Researcher: A tryptophan on one of the target's strands meets two helices of the starting minibinder. The target is a DUF6504 domain-containing protein from Chloroflexota.

Target sequence: MSRFYAAGEKIAVETDEAQHPMSYIWQLQHYDVENIADHWRIDEDWWQQRLWRDYFKLTTTSGYLVLIYHDLVADNWYLQRVYD

Starting binder: HLSPAAMEALLQIMLDEMVRRIARNFGASEQEAEEYRAYLMGSGEEREEARELLRELIEAIASGSSKSVAQQHFANVFGYATELFHDWRSARQ

How do they fit together?

Modeller: That tryptophan is Trp46, touched by binder helices 1 and 4. Helix 1 also pairs arginines with target Glu44, while helix 4 lies across target Trp40, Ile42 and Leu51. All structures and binding changes here are computed, not measured.

Researcher: What is your verdict on the first round, S68N in helix 4?

Modeller: Neutral; predicted binding is flat. Serine and asparagine both only graze target Gln49, so the starting sequence remains the working design.

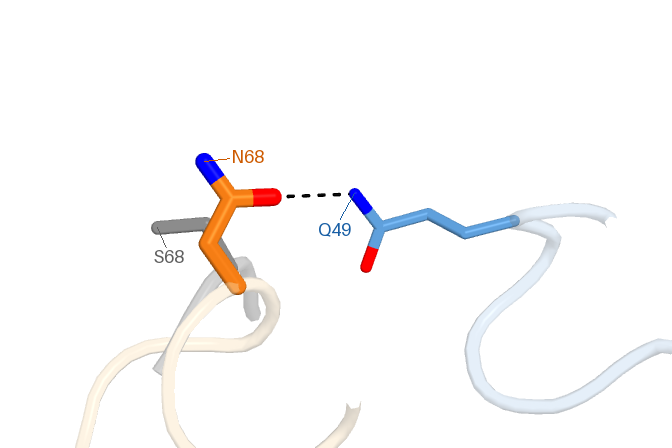
S68N beside target Gln49, with the old side chain gray, the new one orange and target residues blue. Only one of the repeated predictions is pictured each time, with dashes for its possible hydrogen bonds; only those that persist from model to model count as bonds in the text.

Researcher: What is the predicted consequence of F74R, in the same helix?

Modeller: None. Phenylalanine rests against target Trp46 and Leu51. Arginine lies against Trp46 and Trp47 and hydrogen-bonds to the backbone of Trp46 and Gln49, while binder Asn25 loses its hydrogen bond to target Glu44. Gains and losses may cancel, and Phe74 stays.

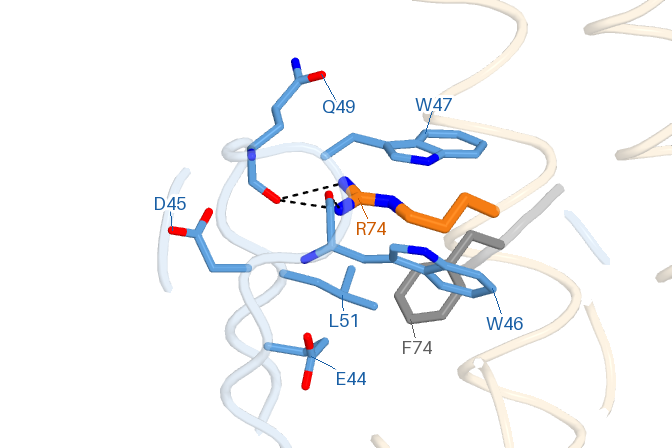
F74R with target Trp46, Trp47, Gln49 and Leu51.

Researcher: Q72H, also in helix 4, binds about as well as the working design. True or false?

Modeller: True, as modelled. Either side chain hardly reaches Ala7 in a target loop. Binder Phe74 gains contact with target Trp47, without evident benefit, and the mutation is dropped.

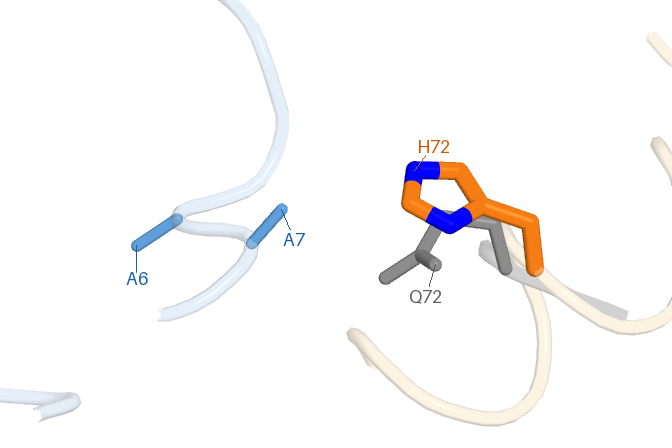
Q72H near target Ala6 and Ala7.

Researcher: Would nearby A70I loosen the binder's grip?

Modeller: No, its predicted grip stays the same. Alanine touches target Trp47, and the larger isoleucine reaches Trp46 too. Extra hydrophobic contact does not always pay, and Ala70 stays.

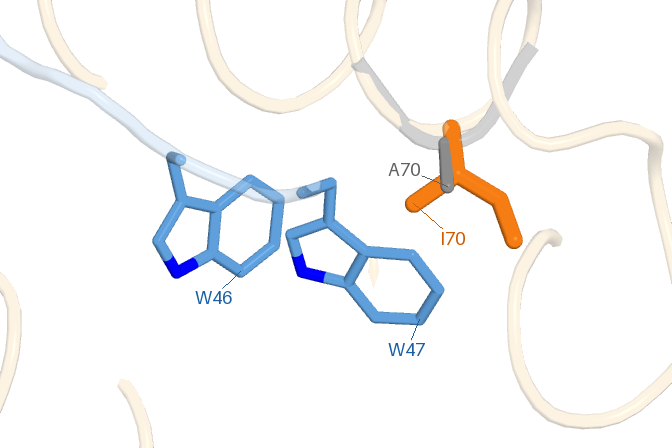
A70I beside target Trp46 and Trp47.

Researcher: What verdict would you give H86R, toward the end of helix 4?

Modeller: Favourable; predicted binding goes up greatly. Histidine lies against target Trp40. Arginine keeps that contact and adds a salt bridge to target Asp38, and binder Phe74 picks up target Trp47. Arginine's long chain and flat, charged tip plausibly suit an acid beside an aromatic ring. H86R joins the working design.

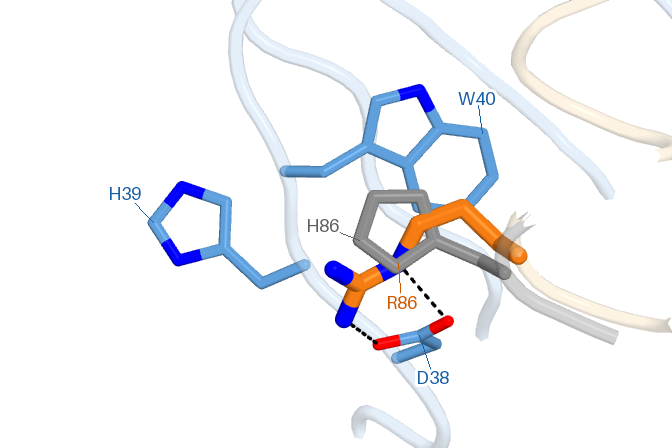
H86R with target Asp38, His39 and Trp40.

Researcher: Give me a verdict on E17I, in helix 1.

Modeller: Decline, in predicted binding. Both glutamate and isoleucine touch target Trp46, so the contacts do not explain the loss. The binder keeps Glu17.

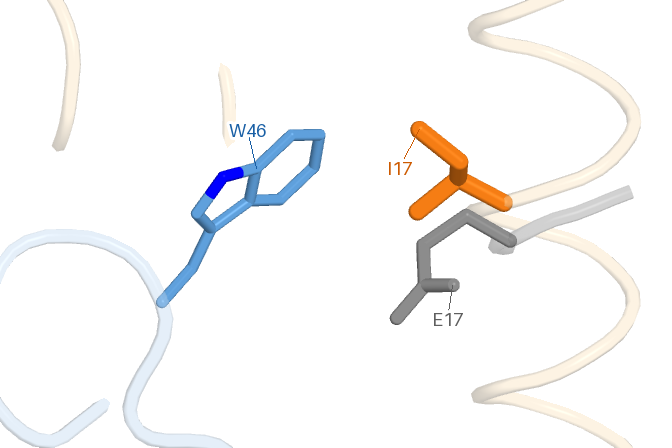
E17I beside target Trp46.

Researcher: Suppose I claim that E83R, in helix 4, leaves binding about equal.

Modeller: False; it is predicted to bind far worse. Glutamate forms a salt bridge with target Arg81, hydrogen-bonds to Tyr83 and touches Leu67. The variant cannot be placed reliably on the target, so its contacts are unknown, but putting a positive charge beside Arg81 probably turns attraction into repulsion. Glu83 stays.

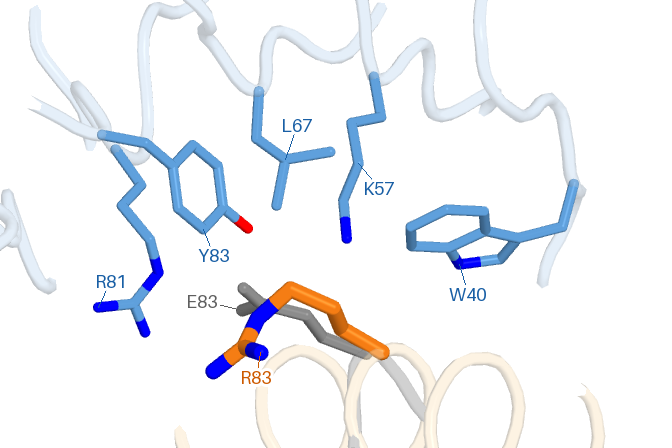
E83R laid onto the earlier design's pose, with target Trp40, Lys57, Leu67, Arg81 and Tyr83.

Researcher: Would the binder lose grip with A75F, midway along helix 4?

Modeller: Yes, its grip is expected to loosen. Both residues touch target Leu51, but with phenylalanine, binder Glu17 and Arg21 leave target Trp46, and binder Gln71 loses its hydrogen bond to the target's Gln49 backbone. Some new contacts form, yet the ring may be too bulky here. Ala75 is retained.

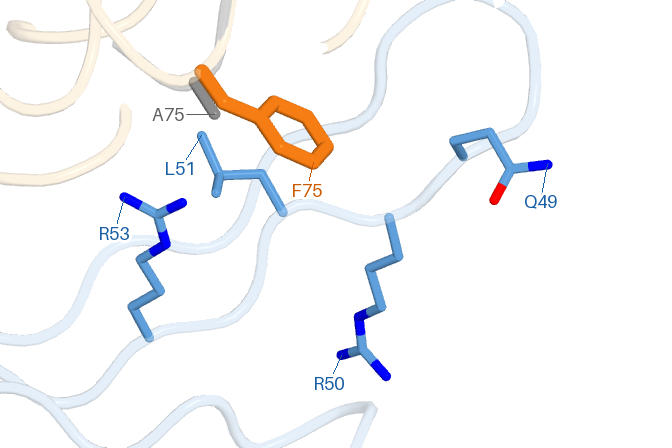
A75F with target Gln49, Arg50, Leu51 and Arg53.

Researcher: How do you judge R21K, in helix 1?

Modeller: Unfavourable; computed binding goes down. Lysine keeps the salt bridge to target Glu44 and hydrogen-bonds to the Asp45 backbone, but gives up arginine's contact with Trp46. Other binder residues rearrange around that tryptophan, suggesting that shape matters alongside charge. Arg21 stays.

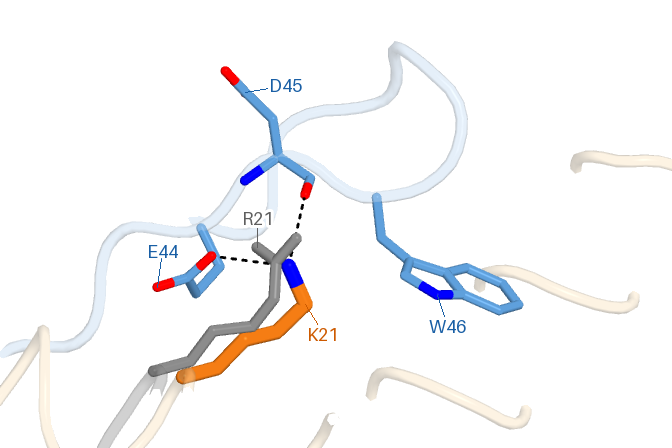
R21K with target Glu44, Asp45 and Trp46.

Researcher: And a verdict on the same exchange in helix 4, R86K?

Modeller: Decline, and a large one in the prediction. Lysine still pairs with target Asp38 and touches Trp40, so a salt bridge alone cannot explain arginine's advantage. Farther off, binder Asn25, Phe26 and Phe78 lose contacts with target Asp43, Ile42 and Leu51, respectively. Arginine's broad tip may seat the whole binder better, and it stays.

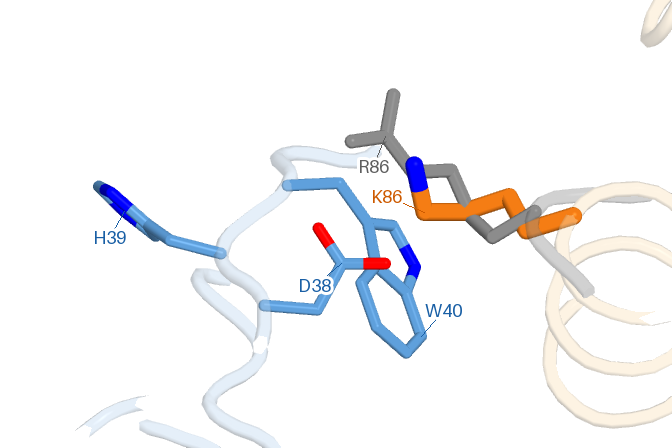
R86K with target Asp38, His39 and Trp40.

Researcher: True or false: Q71F, early in helix 4, binds about as well as the working design?

Modeller: False; it is predicted to bind better. Glutamine touches target Gln49 and hydrogen-bonds to its backbone. Phenylalanine gives up that bond but spreads across Trp46, Gln49, Arg50 and Leu51, while binder Lys67 gains a backbone hydrogen bond to Gln49. The broader packing seems to outweigh some lost contacts with the target's tryptophans. Q71F is carried forward alongside H86R.

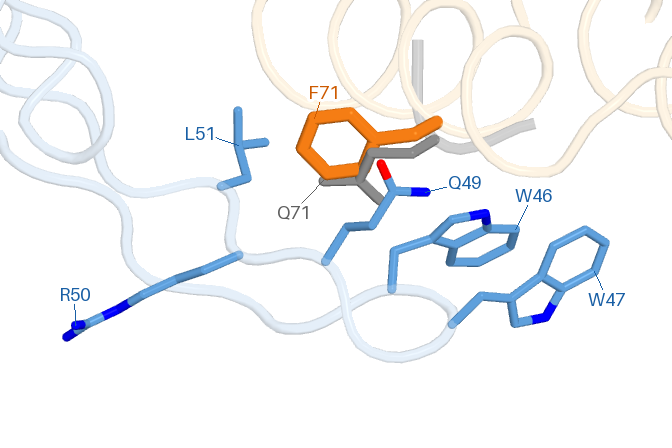
Q71F with target Trp46, Gln49, Arg50 and Leu51.

Researcher: Would reversing a charge in helix 3 with E52R cost any grip?

Modeller: No, the modelled grip is about the same. Neither residue makes lasting contact with the target, which probably explains the indifference. Glu52 stays.

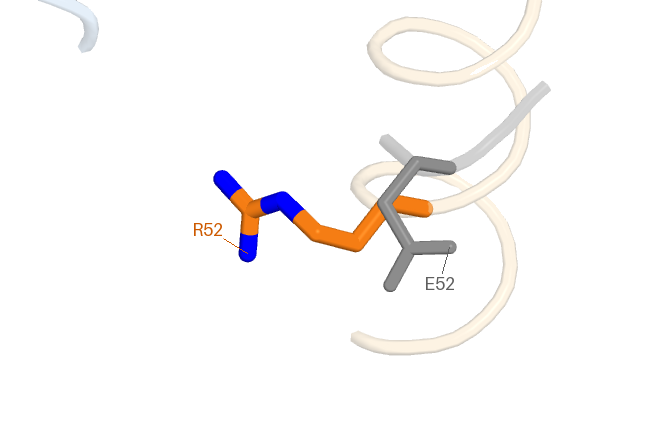
E52R, with no target residue close enough to draw.

Researcher: What is the verdict on F74M, back in helix 4?

Modeller: Neutral; predicted binding holds level. Phenylalanine now touches target Glu44, Trp46 and Leu51, whereas methionine touches Trp46 and Trp47. As with arginine earlier, a long side chain that reaches Trp46 appears sufficient. The working design keeps Phe74.

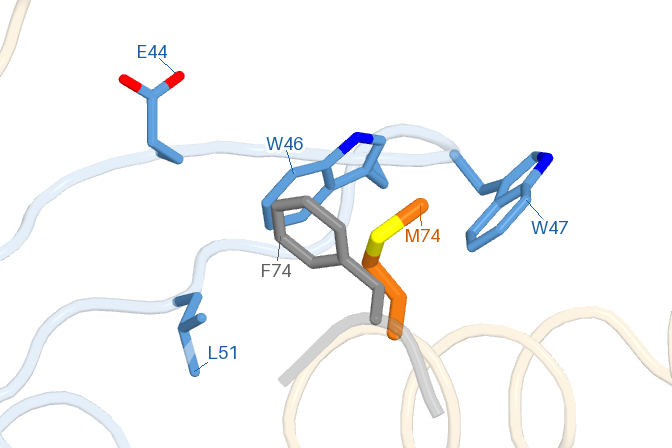
F74M with target Glu44, Trp46, Trp47 and Leu51.

Researcher: This round puts S68N into the current working design. Its effect?

Modeller: None, by prediction. Even with phenylalanine nearby at binder position 71, either residue merely brushes target Gln49. Ser68 stays.

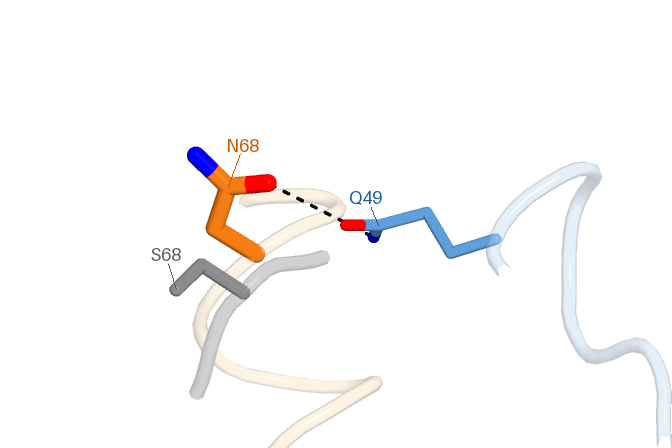
S68N near target Gln49.

Researcher: My claim is that F71W and the working design bind about equally. Is that true?

Modeller: True, as computed. Tryptophan covers target Trp46, Gln49 and Leu51, losing Arg50 but hydrogen-bonding to the Gln49 backbone, while binder Lys67 loses its own bond to Gln49. Either aromatic ring seems to serve, and Phe71 remains.

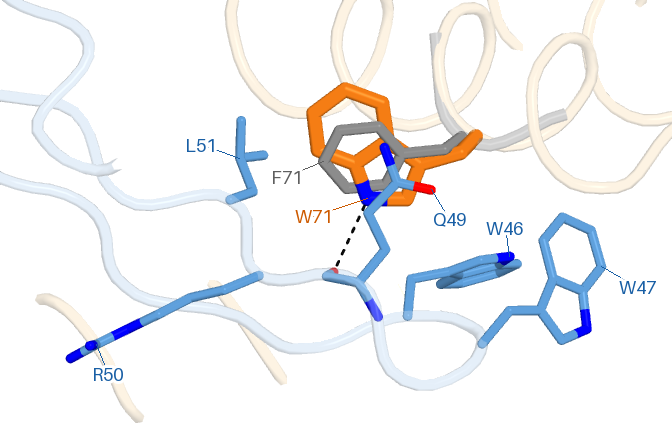
F71W with target Trp46, Gln49, Arg50 and Leu51.

Researcher: Would F71V lose grip?

Modeller: Yes, its predicted grip loosens. Of phenylalanine's target partners, valine keeps only Gln49, and binder Lys67 again loses its backbone hydrogen bond. Being hydrophobic is apparently not enough without the reach to span this patch. Phe71 stays.

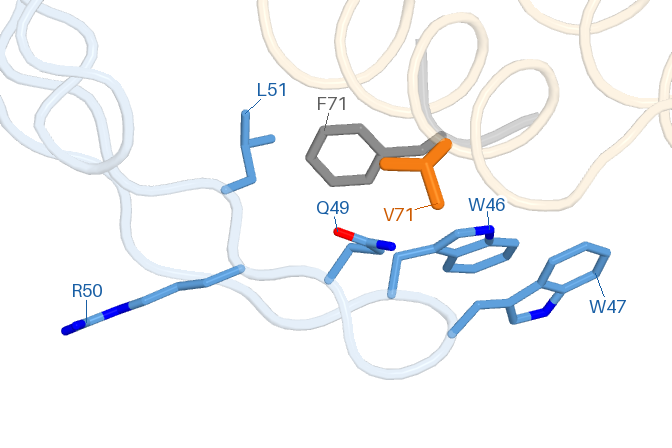
F71V with target Trp46, Gln49, Arg50 and Leu51.

Researcher: What verdict does T82A get, farther along helix 4?

Modeller: Favourable; predicted binding rises. Threonine rests against target Ile42, whereas alanine only skims Trp40 and Ile42, so the contacts do not account for the gain. Alanine's preference for helices or its smaller size might help. T82A is kept.

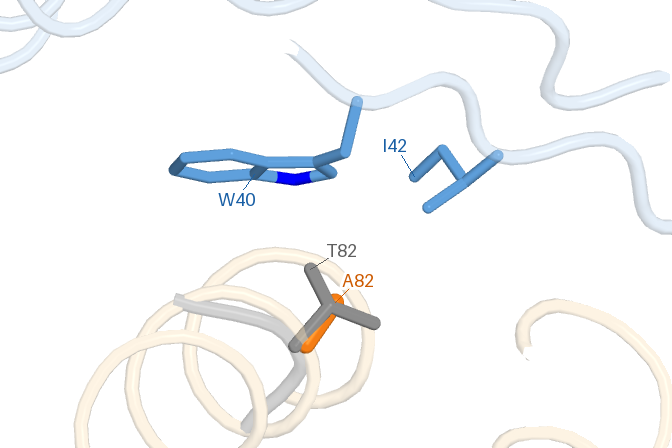
T82A beside target Trp40 and Ile42.

Researcher: Which design comes out best overall?

Modeller: Q71F/T82A/H86R, which has a confidently modelled interface and is predicted to bind far better than the start.

Final binder: HLSPAAMEALLQIMLDEMVRRIARNFGASEQEAEEYRAYLMGSGEEREEARELLRELIEAIASGSSKSVAFQHFANVFGYAAELFRDWRSARQ

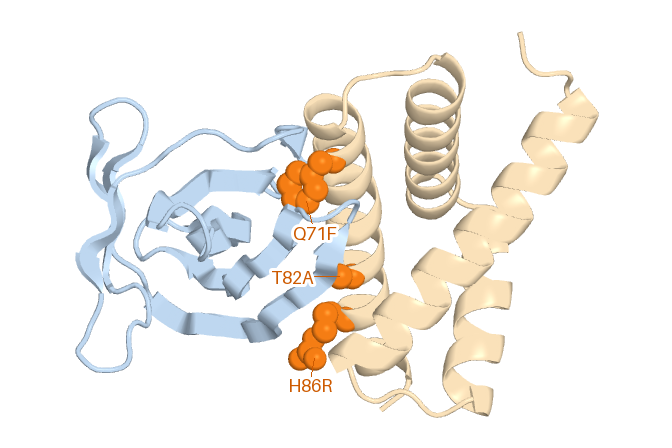
The final complex, with the target pale blue, the binder pale orange and the Q71F/T82A/H86R side chains as orange spheres.

Researcher: So what does this target want from a binder?

Modeller: The predictions favour arginine at binder position 86, against target Asp38 and Trp40, and glutamate at 83, facing target Arg81 and Tyr83. They also favour an aromatic ring at 71, spanning target Trp46, Gln49 and Leu51, and arginine at 21, paired with target Glu44. Alanine is preferred to the larger residues tried at 75 and 82, while 74 accepts phenylalanine, methionine or arginine.

Around these, binder Phe26 and Phe78 cover target Ile42, and binder Arg24 and Asp87 form salt bridges with target Glu44 and Lys57, respectively, though no round tests them.

The predictions argue against lysine in place of the binder's Arg21 or Arg86, a positive charge at 83, a short side chain at 71, a bulky ring at 75 and isoleucine at 17.